Side-chain variants of a minibinder against the RecR Toprim domain

The target is the Toprim domain of recombination protein RecR from Moorella thermoacetica.

Target sequence: SCICVVEEARDIIALEKTRQYRGLYHVLQGAISPVDGIGPEQLRVKELLARLHDGKVKEVILATNADVEGESTALYLDKLLKTLGVKVTRLAYGLP

Starting minibinder sequence: SRRDRRRLRELLALVAAYYVDALAAMALEDIETWERTLRKLHRLYAALQEYYRKVRDRELKRMARDRLRAVRNFIRKAERALREFKRRRARNQ

Structure prediction before any mutation:
């Protein structure tokens, strides 16, 4: 199975409109922001890792926003999740 | 100036990249990368300080100042965490 990671619940609506993804979603409830003092511990990263623990998820799609915060969040998760042997894909959502 | 805006954009991109490198290294307990990234952050902080001193545009100067504060705070936290991590490893040996 596959999990698509988004920053906010409303991002699910945007992705559903594309009709390009059918599967589970994980909502981080934010993005890494050094200016705002938001690090990974303030996001639902532990919960994501717990969902991956049983081995049923074979791919994680990173669909955070295409801004500095979203790209930083995606890169952090990519580095972290690759140590778990899960396929990690970065979605080029709505961006040049 | 457009040169001033481009330079700030370049510095901020490096801040974002090094933040991620440091955060990942801390989570993975990769001390070598953690220390190397802190050294890069210190050099970047100095470059951003120099930019702040030279730039005349008030908006760009304010942006640089805010980033300097954020980078300094992060460096302090990451260095403190590194010292604590090393201390805990020494106790467990």
């Amino acid at each position: 199975s596959c999990i698509c990671v988004v920053e906010e619940a409303r991002d699910i609506i945007a992705l559903e409109k594309t009709r390009q993804y059918r599967g589970l979603y994980h909502v981080l409830q934010g993005a890494i922001s050094p200016v705002d003092g938001i690090g990974p511990e303030q996001l639902r990263v532990k919960e994501l890792l717990a969902r991956l623990h049983d081995g049923k998820v074979k791919e994680v799609i990173l669909a955070t926003n295409a801004d500095v915060e979203g790209e930083s969040t995606a890169l952090y998760l990519d580095k972290l999740l690759k140590t778990l042997g899960v396929k990690v894909t970065r979605l080029a959502y709505g961006l040049p | 100036s457009r040169r001033d805006r481009r330079r700030l954009r370049e510095l901020l991109a490096l801040v974002a990249a090094y933040y991620v490198d440091a955060l990942a290294a801390m989570a993975l307990e990769d001390i070598e990368t953690w220390e190397r990234t802190l050294r890069k952050l210190h050099r970047l902080y100095a470059a951003l300080q120099e930019y702040y001193r030279k730039v005349r545009d008030r908006e760009l100067k304010r942006m640089a100042r805010d980033r300097l504060r954020a980078v300094r705070n992060f460096i302090r936290k990451a260095e403190r965490a590194l010292r604590e991590f090393k201390r805990r490893r020494a106790r467990n040996q």

Every structure and outcome described here comes from computational prediction of the interface, and none from measurement.

The first variant swaps L to D at position 23, in helix 1 of the binder, and is predicted to be deleterious relative to the starting design. L23 rests against target residues I32, P40 and Y76, whereas the aspartate variant cannot be placed reliably on the target. A short, charged side chain probably suits this largely nonpolar patch poorly. The starting design remains the parent, meaning the best design so far, on which the next swap is made.

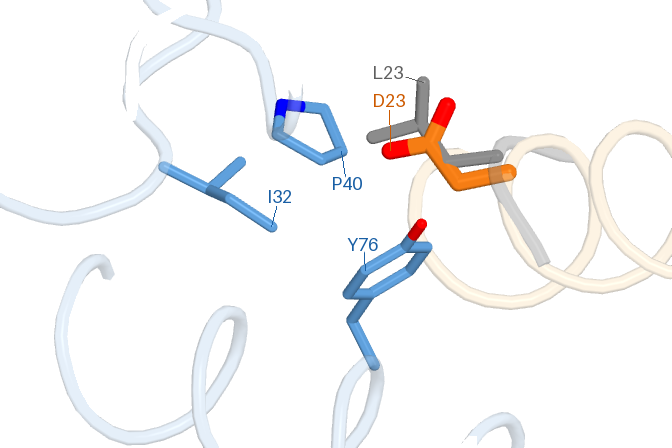
L to D at binder position 23, overlaid on the parent's pose, with the old side chain in gray, the new one in orange and target residues I32, P40 and Y76 in blue. The close-ups each come from a single predicted structure, whose polar contacts are dashed; only those that persist from model to model count as bonds in the text.

Swapping L to W at position 23 is predicted to strengthen binding greatly. Tryptophan keeps the leucine's contacts and also reaches I38 and G39 in a target loop, suggesting that its broad ring covers surface that leucine leaves open. Elsewhere, binder A16 comes into contact with target P34, and binder L28 with target L80. This variant becomes the parent.

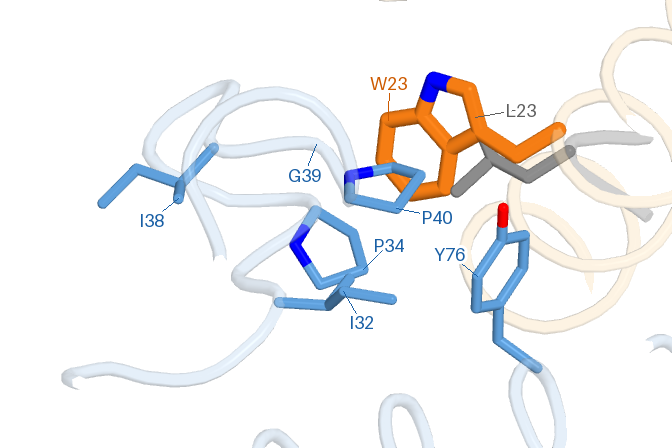
L to W at binder position 23, with target I32, P34, I38, G39, P40 and Y76.

For W to V at position 23, the predicted effect is strongly negative. The parent's ring spans target I32, I38, G39, P40 and Y76, but with valine no dependable binding mode emerges. Valine is presumably too small to bridge these residues, so nonpolar character alone seems insufficient.

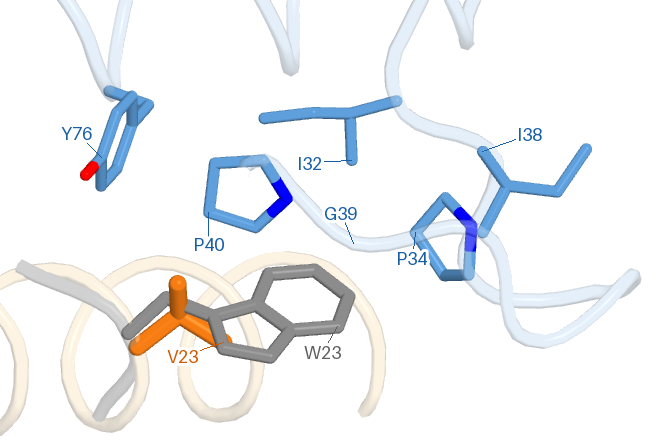
W to V at binder position 23, overlaid on the parent's pose, near target I32, I38, G39, P40 and Y76.

The next variant, S in place of L at position 28 of helix 1, is predicted to be highly deleterious. L28 lies against L80 and T83 on a target helix, and the serine variant has no well-defined placement. The likely cost is the loss of a hydrophobic contact that a small polar group cannot replace.

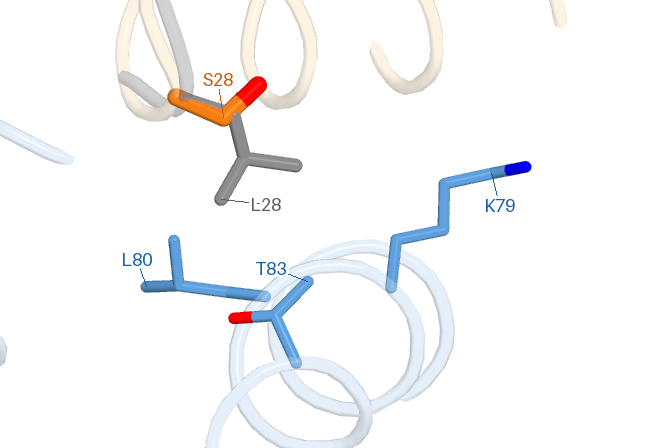
L to S at binder position 28, overlaid on the parent's pose, beside target K79, L80 and T83.

In binder helix 3, R to F at position 67 is predicted to weaken binding. Both side chains contact target V35, but the variant loses the contact between binder A16 and target P34. The rigid ring may shift how the binder meets this part of the target, although the contacts alone do not settle the cause.

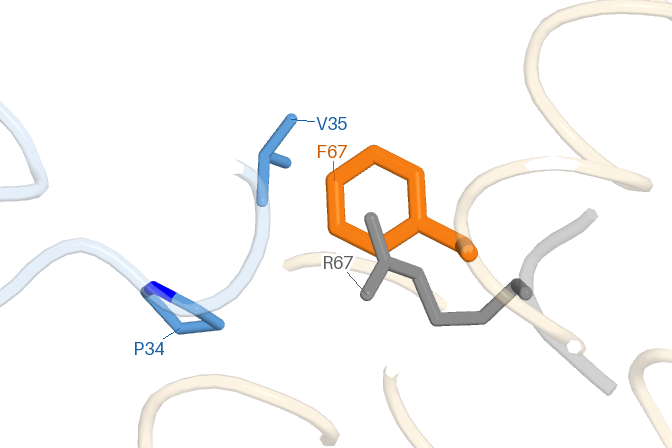
R to F at binder position 67, with target P34 and V35.

Swapping L to V at position 28 has a large negative predicted effect. Where leucine meets target L80 and T83, valine leaves the arrangement of the complex uncertain. It is still hydrophobic, but it is shorter and branches next to the backbone, so it may lack the reach or sit less comfortably in the helix.

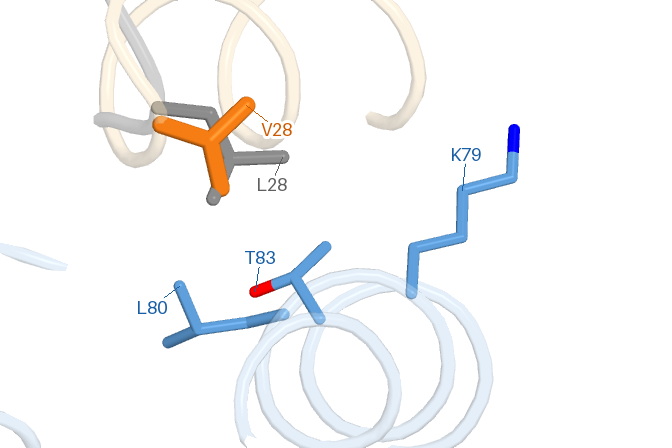
L to V at binder position 28, with target K79, L80 and T83.

L to D at position 28 is predicted to weaken binding sharply. No reliable complex replaces the one in which leucine touches target L80 and T83. Aspartate probably both removes nonpolar surface and brings a charge that is costly to shield from water.

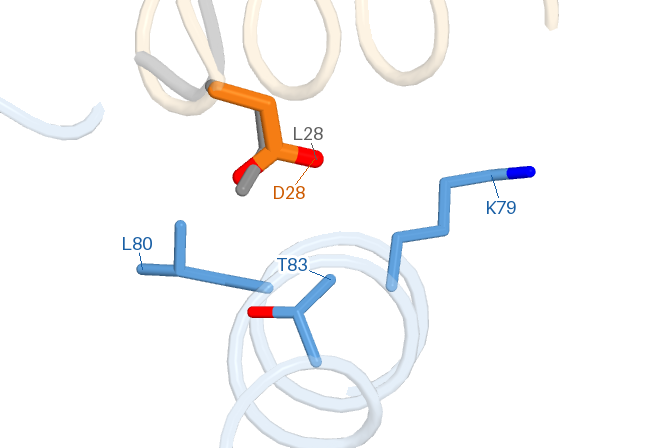
L to D at binder position 28, overlaid on the parent's pose, beside target K79, L80 and T83.

The variant with W to E at position 23 is predicted to be strongly deleterious. The ring's contacts with the target loop, P40 and Y76 give way to an unresolved binding mode. As with aspartate at this position, a carboxylate appears ill matched to a site that offers mostly nonpolar packing.

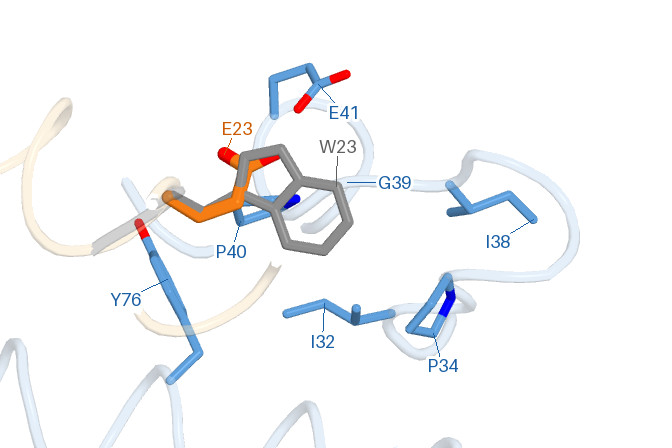
W to E at binder position 23, overlaid on the parent's pose, near target I32, I38, G39, P40, E41 and Y76.

R to P at position 58, in helix 3, is predicted to be neutral. Neither residue makes a persistent contact with the target, which plausibly explains the indifference, even though proline can disturb a helix. The parent retains R58.

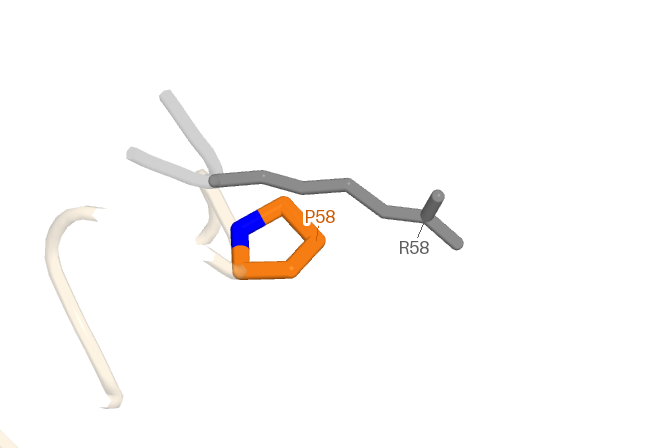
R to P at binder position 58, with no target residue near enough to be drawn.

With L to R at position 28, the predicted effect is strongly negative. The leucine's packing against target L80 and T83 has no trustworthy counterpart in the variant, whose placement is uncertain. Arginine has ample length, so this result and the earlier swaps here suggest a need for leucine's shape and nonpolar tip together.

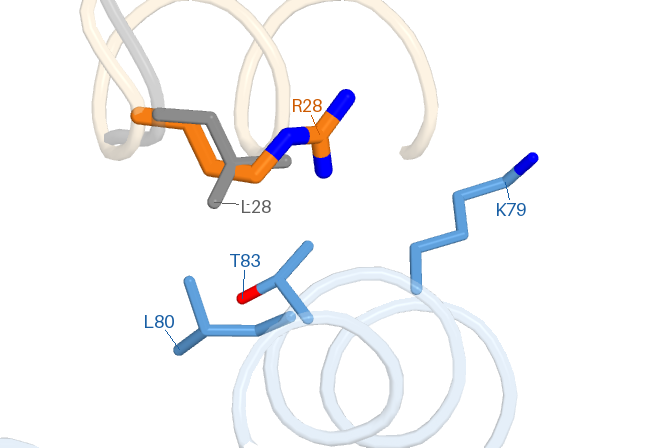
L to R at binder position 28, overlaid on the parent's pose, beside target K79, L80 and T83.

Swapping A to D at position 16, in helix 1, is predicted to be deleterious. Aspartate touches target P34 as alanine does, and binder W23 also gains a contact with that proline. Lost packing therefore does not explain the result; a charge held against the nonpolar proline ring may be responsible.

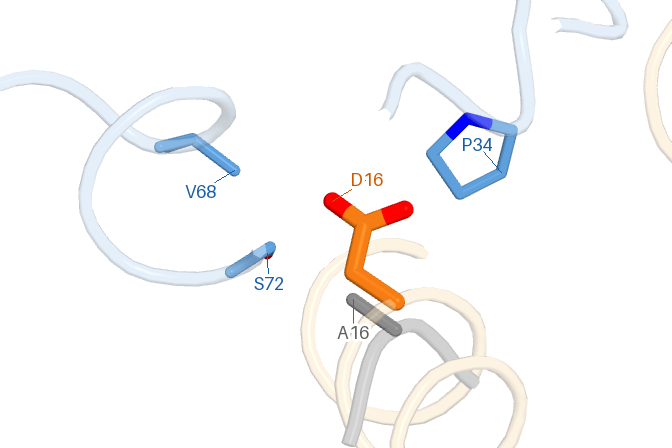
A to D at binder position 16, with target P34, V68 and S72.

A to H at position 27, also in helix 1, is predicted to weaken binding greatly. The alanine only grazes target Y76 and L80, and the histidine variant finds no convincing fit on the target. The space here may be too narrow for an imidazole ring.

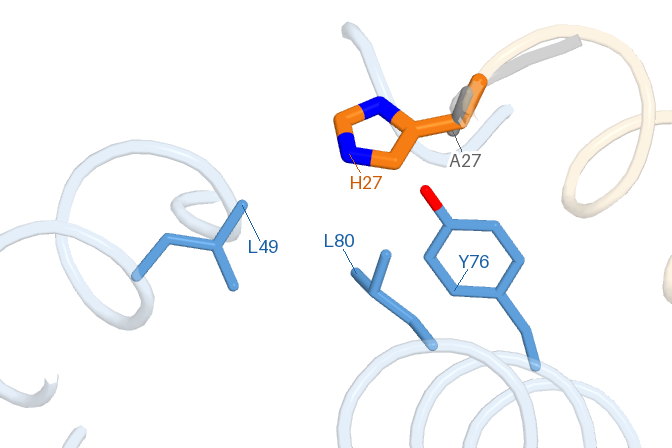
A to H at binder position 27, with target L49, Y76 and L80.

The swap of R to V at position 67 is predicted to be beneficial. Valine merely brushes target V35, against which arginine packs, and several helix 1 contacts change. Binder V15 now meets target P34, Y19 meets target I32 and W23 meets target E41, while A16 leaves P34 and W23 leaves I32. A side chain smaller than arginine or phenylalanine may let the binder settle differently against the loop. This variant, carrying W23 and V67, becomes the parent.

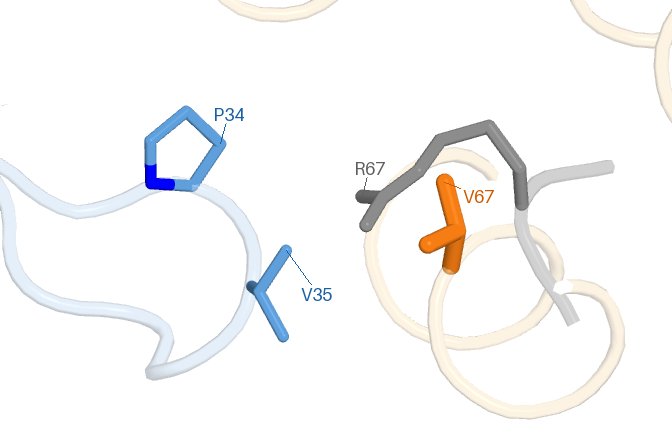
R to V at binder position 67, with target P34 and V35.

For Y to W at position 19, in helix 1, the predicted effect is large and negative. Tyrosine lies against target I32 and P34, whereas tryptophan keeps P34 but exchanges I32 for G37. The larger ring seems to fit the loop differently, giving up a hydrophobic side chain for a glycine that offers little surface.

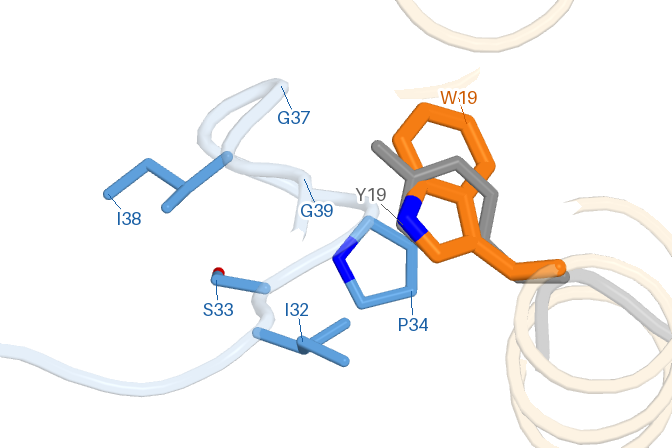
Y to W at binder position 19, with target I32, S33, P34, G37, I38 and G39.

Swapping V to F at position 15, in helix 1, is predicted to be highly beneficial. Both residues contact target P34, but an aromatic face often packs well on a proline ring. One helical turn away, binder Y19 gains contacts with target I38 and G39 and a hydrogen bond to the I38 backbone, so part of the benefit may come from better seating of the tyrosine. F15 joins W23 and V67 in the parent.

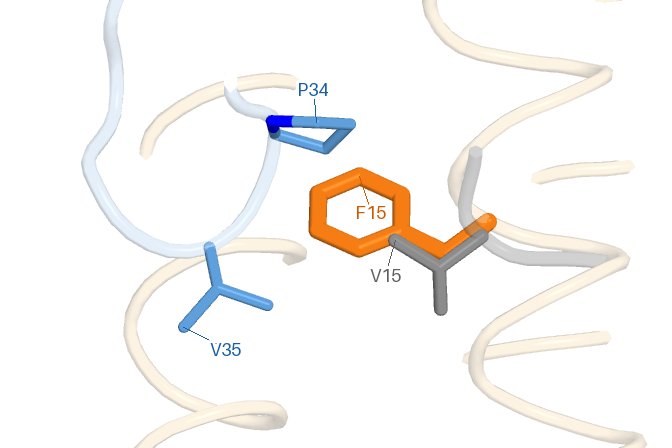
V to F at binder position 15, with target P34 and V35.

A to W at position 24, in helix 1, is predicted to weaken binding markedly. Alanine sits against target Y76 and K79. Tryptophan keeps K79 and forms a hydrogen bond to its backbone, but loses Y76, while binder V20 loses its own contact with K79. The bulky ring probably pushes the two helices apart, at a cost the hydrogen bond does not repay.

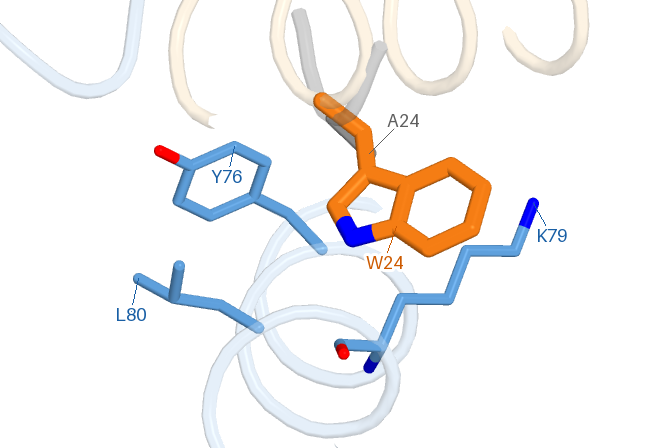
A to W at binder position 24, with target Y76, K79 and L80.

The best design of the series thus carries V to F at position 15, L to W at position 23 and R to V at position 67. Its interface is modelled with confidence, and the combined predicted effect relative to the start is strongly positive.

Final sequence: SRRDRRRLRELLALFAAYYVDAWAAMALEDIETWERTLRKLHRLYAALQEYYRKVRDRELKRMARDVLRAVRNFIRKAERALREFKRRRARNQ

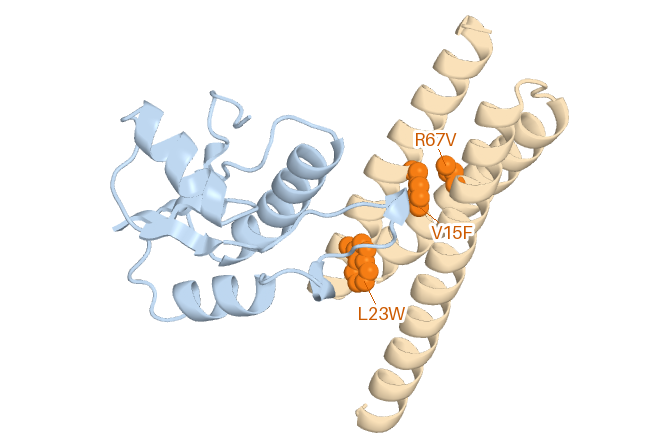
The whole final complex, with the target in pale blue, the binder in pale orange and the changed side chains F15, W23 and V67 as orange spheres.

The predictions favor a binder whose first helix lays a mostly nonpolar face across two parts of the target. Against the stretch from I32 to E41, they favor three aromatic binder residues: F15 on P34; Y19 on I32, P34, I38 and G39, with a hydrogen bond to the I38 backbone; and W23 on G39, P40 and E41, extending across to Y76. Against the target helix from S72 to T83, they favor small residues at binder positions 24 and 27 and leucine at 28, which contacts T83 in the final model. Binder V20 packs against target S72, L75, Y76 and K79, and binder D21 forms a salt bridge with K79, although no variant tests either position. In helix 3, valine is preferred to arginine or phenylalanine at 67, while the untested A70 contacts target V35.

The predictions disfavor acidic residues at binder positions 16, 23 and 28, valine at 23, and serine, valine or arginine at 28. They also disfavor tryptophan at 19 or 24 and histidine at 27, so among the swaps tried, a larger ring is expected to help only at positions 15 and 23.